# Edits to a nanobody against the phosphatase primo-2

The target was low molecular weight phosphotyrosine protein phosphatase 2 (primo-2) from Drosophila melanogaster.

Target sequence: MGKRSQKSSVLMVCVGNLCRSPIAEAVMRDLVARAGLQGEWHVESAGIEDWHSGHQPDERALNVLARHNIEYNGKARVLAPEDFLEFDYIFAMDLSNLAALRRMAPKGTTAKLLILGNFGLKPDERIIEDPYYDIGEASFEEIYRQCSIACRNFLKQARLKQIM

Starting nanobody, numbered sequentially along the chain: EVQLVESGGGLVQPGGSLTLSCAASGSTFSIYALAWYRQAPGKKRELVAGITSGGRTRYMDSVKGRFTISRDNAKNSVYLQMNSLRAEDTAVYYCAAHTWSEPYGRLDYWGQGTLVTVSS

A model of the two together, with the target as the first chain:
Amino acid sequence: MGKRSQKSSVLMVCVGNLCRSPIAEAVMRDLVARAGLQGEWHVESAGIEDWHSGHQPDERALNVLARHNIEYNGKARVLAPEDFLEFDYIFAMDLSNLAALRRMAPKGTTAKLLILGNFGLKPDERIIEDPYYDIGEASFEEIYRQCSIACRNFLKQARLKQIM
Amino acid sequence: EVQLVESGGGLVQPGGSLTLSCAASGSTFSIYALAWYRQAPGKKRELVAGITSGGRTRYMDSVKGRFTISRDNAKNSVYLQMNSLRAEDTAVYYCAAHTWSEPYGRLDYWGQGTLVTVSS
């Protein structure tokens, strides 16, 4: 699929597209909608590994989003080479994700490959940690908080044309 | 459904080694992500090491280089080799299996635990 005409496009990426990137996607999409910008922004998420393609997100991620009145109906998908040409921004959750994105990016990549947490989070909070093996929902709530801050700050900076 | 049984816990001196084993019944292990967790007195249960169905491993920082997780799908078993043990490794160790099921999402199965005591 080619780049969407006149829309800015964001792809949220983690390893499996079950825990972190669905939360980031849902939060960004909600912020865009609340600002009346859904005609200007396109948001998706994807995973580096394809082990969970077609699955709904971790129930803990869905529960956290529901508690914050955000509905999410997406399914996991694997990152494709076309994404690097079709999205303006591809966000990694942690440094391992970013390294993988850089290795996977084809020649001619036009997307900006960024760490989501670099937008507005304090230095010791900028890595959005993988919660897969954690017990309970506390780490998912923390991820929601991190994503909320980061997506809001990114959107503000992008609208002021301050993204490097 | 899978049932998990841990073994290999015991008393060991600091600097010593133990191998924990976890055997499964009722289901084939090959589709599961497997993990060892531990719970020390007064603390929350925490991940020690995980291994995906494809063999990718993950370790908590304090055990990296000392502990090794491995799996043997033919024997429906997961192992934790613990070397250079320290007093702070004292805990009940739990084997866990994680898989995905619609509509439930992630499903978790737990063993009953095996005690590891590191004491001089």
């Amino acid at each position: 699929m080619g780049k969407r005409s006149q829309k800015s496009s964001v792809l949220m990426v983690c390893v499996g597209n079950l825990c972190r990137s669905p939360i980031a996607e849902a939060v960004m999409r909600d912020l865009v909608a609340r600002a009346g910008l859904q005609g200007e922004w396109h948001v998706e998420s994807a995973g580096i590994e394809d082990w969970h393609s077609g699955h709904q997100p971790d129930e803990r991620a869905l529960n956290v989003l529901a508690r914050h009145n955000i509905e999410y109906n997406g399914k996991a998908r694997v990152l494709a080479p076309e994404d690097f040409l079709e999205f303006d921004y591809i966000f990694a959750m942690d440094l391992s994700n970013l390294a993988a994105l850089r290795r996977m990016a084809p020649k001619g990549t036009t997307a900006k490959l960024l760490i989501l947490g670099n937008f507005g989070l304090k230095p010791d909070e900028r890595i959005i940690e993988d919660p897969y093996y954690d017990i309970g929902e506390a780490s998912f709530e923390e991820i929601y908080r991190q994503c909320s801050i980061a997506c809001r700050n990114f959107l503000k900076q992008a609208r002021l044309k301050q993204i490097m | 459904e899978v049932q998990l049984v841990e073994s290999g816990g015991g008393l060991v001196q600091p600097g010593g080694s133990l191998t924990l084993s976890c055997a499964a019944s009722g289901s084939t292990f090959s589709i599961y992500a497997l993990a060892w967790y531990r719970q020390a007195p007064g603390k929350k249960r925490e991940l020690v090491a995980g291994i995906t169905s494809g063999g990718r491993t993950r370790y908590m920082d304090s055990v990296k280089g000392r502990f090794t997780i491995s799996r043997d799908n033919a024997k429906n078993s997961v192992y934790l080799q613990m070397n250079s043990l320290r007093a702070e490794d004292t805990a009940v160790y739990y084997c866990a299996a994680h898989t995905w099921s619609e509509p439930y999402g992630r499903l978790d199965y737990w063993g009953q635990g095996t005690l590891v005591t590191v004491s001089s």

All structures and binding effects described here were computed, not measured.

## Trial 1: I31->S/Y32->N/A33->Y

Three adjacent CDR1 residues were replaced in the starting nanobody, which could not be placed reliably on the target. Predicted binding showed a loss relative to the start, which remained the working design. The variant's placement was also uncertain, so contacts offered no explanation.

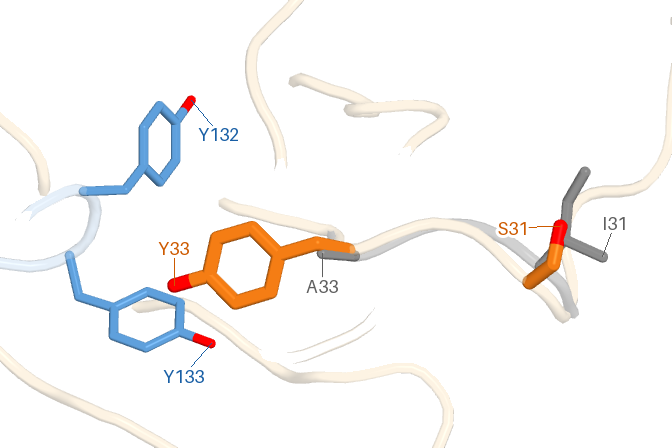
A33->Y and I31->S with target Y132 and Y133, the old binder overlaid on the new pose (old side chains gray, new ones orange, target residues blue). These views use one predicted model apiece and draw its polar contacts as dashes; a bond that most other predictions lack is treated as absent in the text.

## Trial 2: R58->Y

Tyrosine replaced the positively charged R58 of CDR2, whose partners were unknown. As a result, predicted affinity decreased, and the edit was dropped. No dependable pose emerged to suggest why.

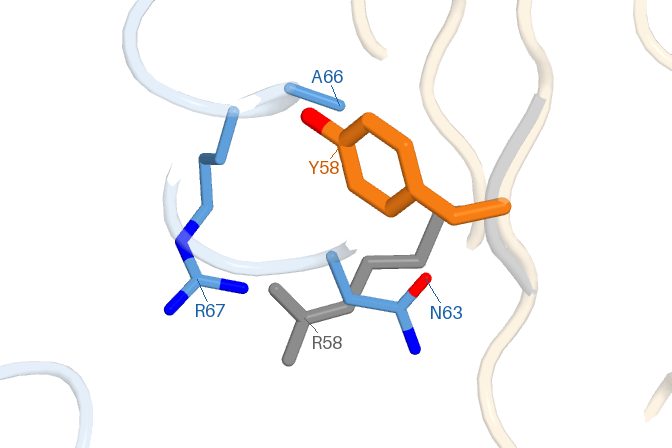
R58->Y with target N63, A66 and R67, the old binder overlaid on the new pose.

## Trial 3: Y104->S

Y104 in CDR3, also without assignable contacts, became a small polar serine. This sequence was predicted to bind about as tightly as the working design and was not adopted. S104 only grazed target E59, suggesting a peripheral position.

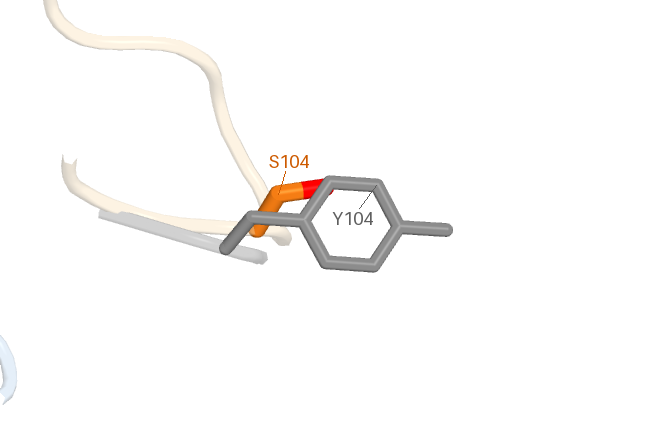
Y104->S, with no target residue near enough to draw.

## Trial 4: R58->K

R58, its partners still undefined, became lysine, preserving the charge. The result was a gain in predicted binding, and the variant became the working design. In the now defined pose, K58 hydrogen-bonded to the backbone of target D130. That bond may have helped, although it did not explain why lysine outperformed arginine, which can also donate hydrogen bonds.

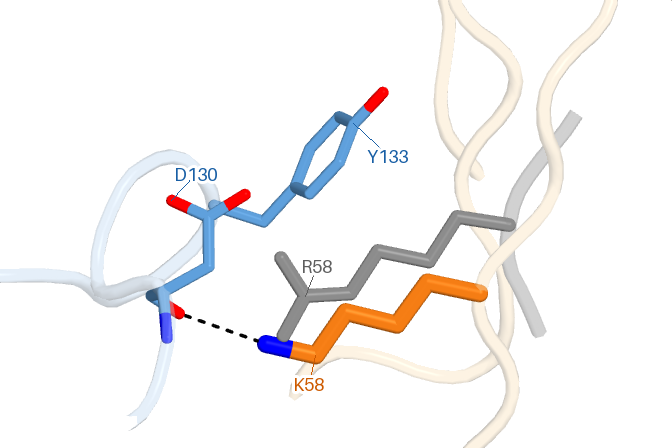
R58->K with target D130 and Y133.

## Trial 5: I31->S/A33->R

In CDR1, I31 had no consistent contact, while A33 rested against target Y132 and Y133. With serine and arginine in their places, computed affinity decreased, and neither edit was kept. The pose became uncertain. A long, charged side chain may not have fitted where alanine's methyl group met the two rings, though that edit was not tested alone.

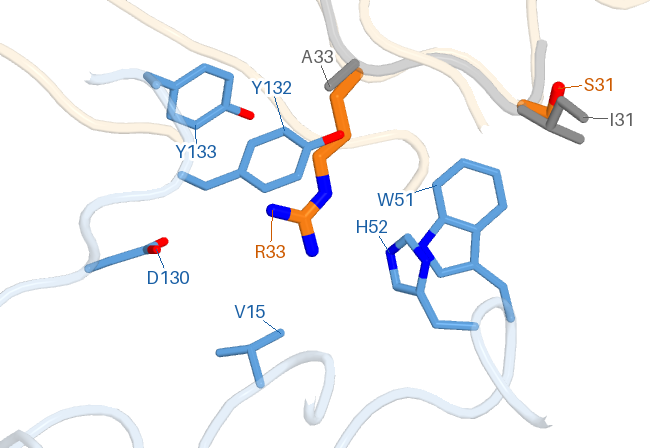
A33->R and I31->S with target residues including W51, Y132 and Y133.

## Trial 6: I31->S/A33->F/K58->R

Serine again replaced I31, phenylalanine replaced A33 beside the target tyrosines, and K58, bonded to target D130, reverted to arginine. The sequence was predicted to bind more loosely and was set aside. It had no reliable placement. Tyrosine, arginine and phenylalanine at binder position 33 had now all accompanied losses, consistent with crowding, but each had come with I31->S.

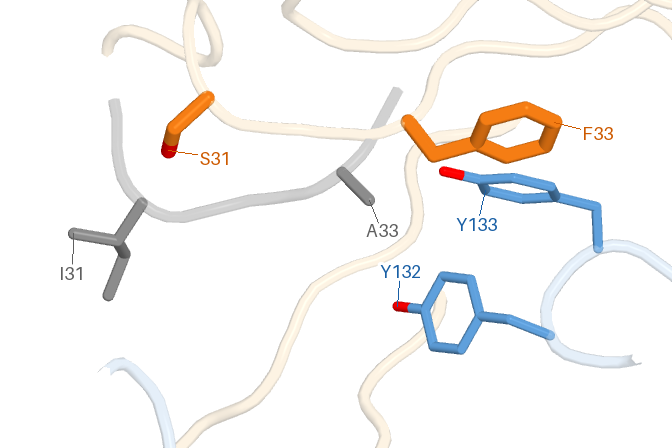
A33->F and I31->S with target Y132 and Y133.

## Trial 7: G50->F/I51->F/W100->L/R106->I

In CDR2, G50 brushed target Y133, and the I51 backbone hydrogen-bonded to it. In CDR3, W100 hydrogen-bonded to target H55 and lay along H55 to D58. Binder R106, though near the like charge of target R60, formed a salt bridge with D58 and met Y132 through packing and a bond to its backbone.

Predicted binding showed a large loss, and the working design stood. No dependable pose remained. Isoleucine cannot form a salt bridge, leucine lacks tryptophan's broad ring and donor group, and the phenylalanines may have crowded target Y133. Any of these could have contributed.

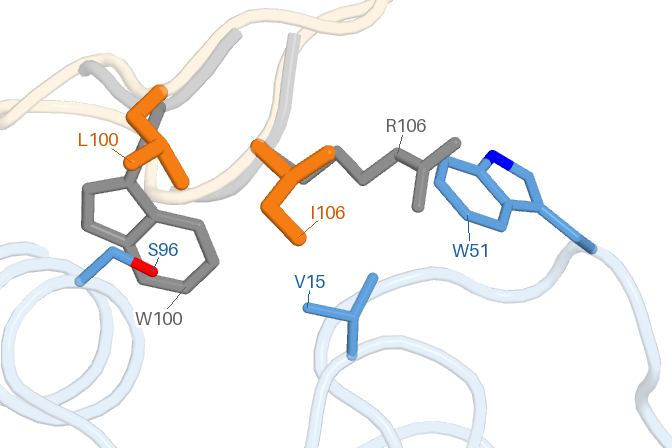
R106->I and W100->L with target V15, W51 and S96, the old binder overlaid on the new pose.

## Trial 8: K58->V/H98->Y/L107->T

Before these edits, K58 bonded to the target D130 backbone, H98 in CDR3 lay against target Y132 and Y133, and L107 had no regular partner. Modelled affinity decreased, and the edits were discarded. The binder could no longer be placed with confidence. Valine's lack of a side-chain donor or tyrosine's extra bulk was a plausible cause.

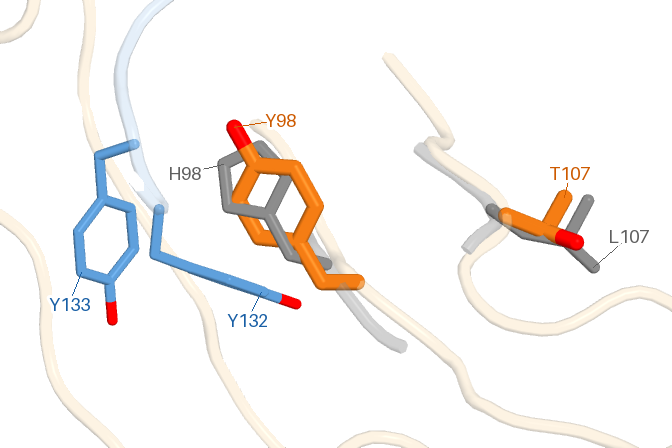
H98->Y and L107->T with target Y132 and Y133.

## Trial 9: I31->L/S53->Y/K58->R/Y104->Q

I31 and Y104 had no lasting contacts, S53 in CDR2 skimmed target W51, and K58 bonded to target D130. The sequence containing all four edits was predicted to bind far more tightly and became the working design.

Y53 packed against target W51. R58 kept the backbone bond, added a salt bridge to target D130 and lay against D130 and Y133. L31 and Q104 lightly touched target W51 and Q56, respectively. The unedited Y32 gained a hydrogen bond to target E49 and packing with W51 and H52, while binder A33 lost its packing with target Y132. Aromatic packing around W51 may have driven the gain, but no edit was isolated.

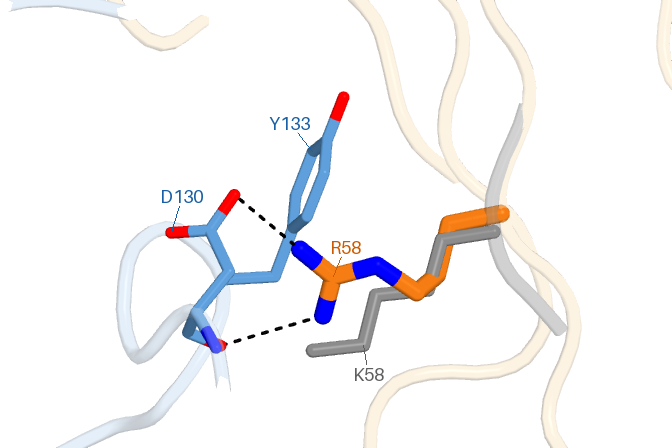
K58->R with target D130 and Y133.

## Trial 10: L31->I

L31, in glancing contact with target W51, reverted to isoleucine. Predicted binding was about level with the working design, which kept leucine. I31 grazed W51 similarly, and R106 gained packing with target D58, while R58 lost its packing and salt bridge with target D130. Neither leucine nor that bridge therefore seemed essential to the preceding gain.

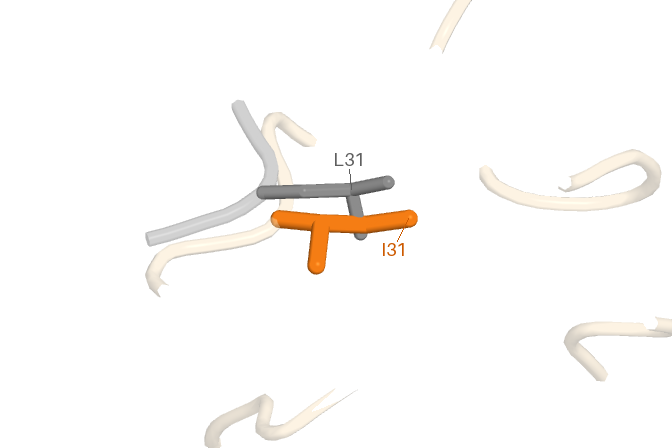
L31->I, with no target residue near enough to draw.

## Trial 11: S30->R/G54->S

S30 in CDR1 just reached target W51, and G54 in CDR2 had no stable contact. As a result of the two edits, predicted affinity decreased sharply, and both were dropped.

Neither new residue engaged the target consistently. Binder Y32 lost its bond to target E49 and its packing with W51 and H52. Binder A33 and W100 gained packing with target Y132, and the T52 backbone bonded to target Y133. The loops may have shifted toward these tyrosines at the expense of more valuable Y32 contacts.

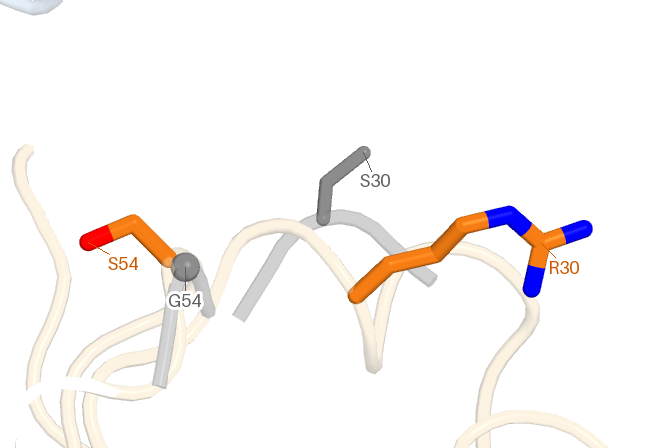
S30->R and G54->S, the old binder overlaid on the new pose, with no target residue near enough to draw.

## Trial 12: L34->M/Q104->S/L107->T

L34 in CDR1 and L107 in CDR3 lacked regular partners, and Q104 brushed target Q56. The edited sequence was predicted to bind with roughly unchanged tightness and was not carried forward.

M34 grazed target Y133, S104 grazed target Q56 and E59, and T107 stayed unengaged. W100 and R106 gained packing with target W51 and D58, respectively. This possibly offset the loss of Y53's packing with W51 and of R58's packing and salt bridge with target D130.

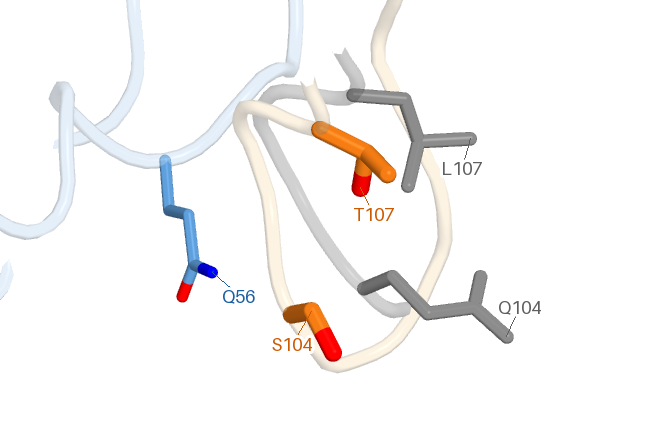
Q104->S and L107->T with target Q56.

## Trial 13: S30->R/Q104->H

S30 and Q104 made only marginal contact with target W51 and Q56, respectively. Replacing them gave a loss in predicted binding, leaving the working design unchanged. Neither replacement held a contact. W100 gained packing with target Q56, but R58 lost packing with target D130, and Y32 again lost its bond to target E49. The recurrence suggested that R30 disturbed CDR1, although S30->R was never tried alone.

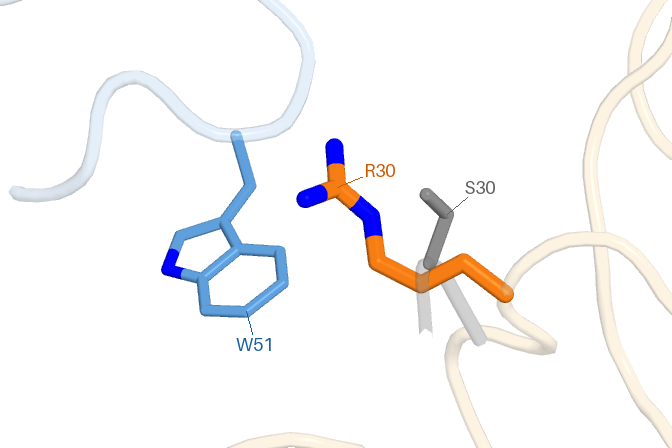
S30->R with target W51.

## Trial 14: T52->V

T52 in CDR2, which skimmed target Y133, became valine, exchanging a hydroxyl for a methyl group. As a result, predicted affinity increased, and the variant became the working design. V52 lightly touched target E49 and Y133, and R58 lost its salt bridge with target D130. A nonpolar group may have sat better beside the tyrosine ring, but such faint contacts did not clearly explain the gain.

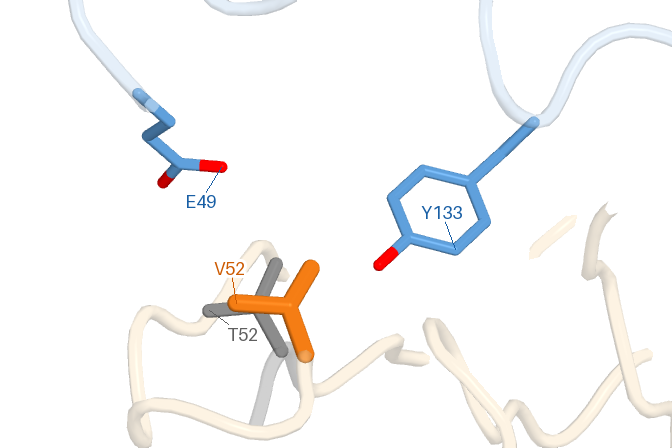
T52->V with target E49 and Y133.

## Final design: I31->L/T52->V/S53->Y/Y104->Q

The trial 14 variant was the best overall, with a confidently modelled interface and far better predicted binding than the start. Position 58 had returned to its original arginine.

Final sequence: EVQLVESGGGLVQPGGSLTLSCAASGSTFSLYALAWYRQAPGKKRELVAGIVYGGRTRYMDSVKGRFTISRDNAKNSVYLQMNSLRAEDTAVYYCAAHTWSEPQGRLDYWGQGTLVTVSS

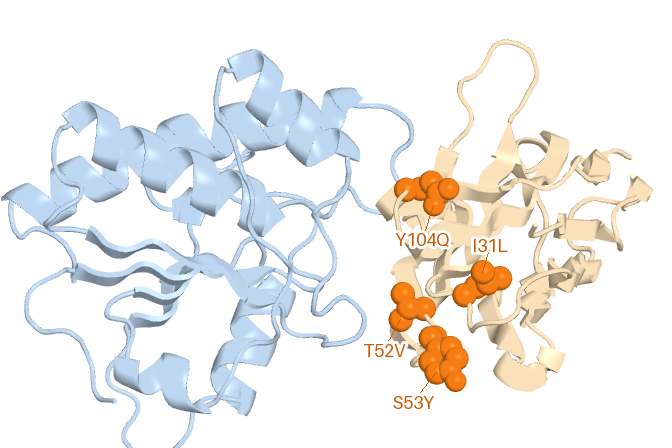
The final complex, with the target pale blue, the binder pale orange and side chains that differ from the start as orange spheres.

The predictions favored a binder that surrounded target Y132 and Y133. Binder Y32, H98 and R106 met Y132, while A33, A35, Y37, L47, R58, H98 and the I51 backbone met Y133. Framework residues Y37, R45 and W110 covered target I135.

Around this core, they favored aromatics at binder positions 32 and 53 against target W51, with Y32 and R56 engaging target E49, and valine over threonine at 52. Position 58 suited a long, positive donor to the target D130 backbone, with the salt bridge apparently optional. The best design also kept W100 against target H55 and R106 paired with target D58. Position 31 accepted leucine or isoleucine, and 104 accepted glutamine or serine.

The changes to avoid, inferred only from combined edits, were bulky residues at binder positions 33 and 50, tyrosine at 98, aliphatic replacements for W100 and R106, and arginine at 30.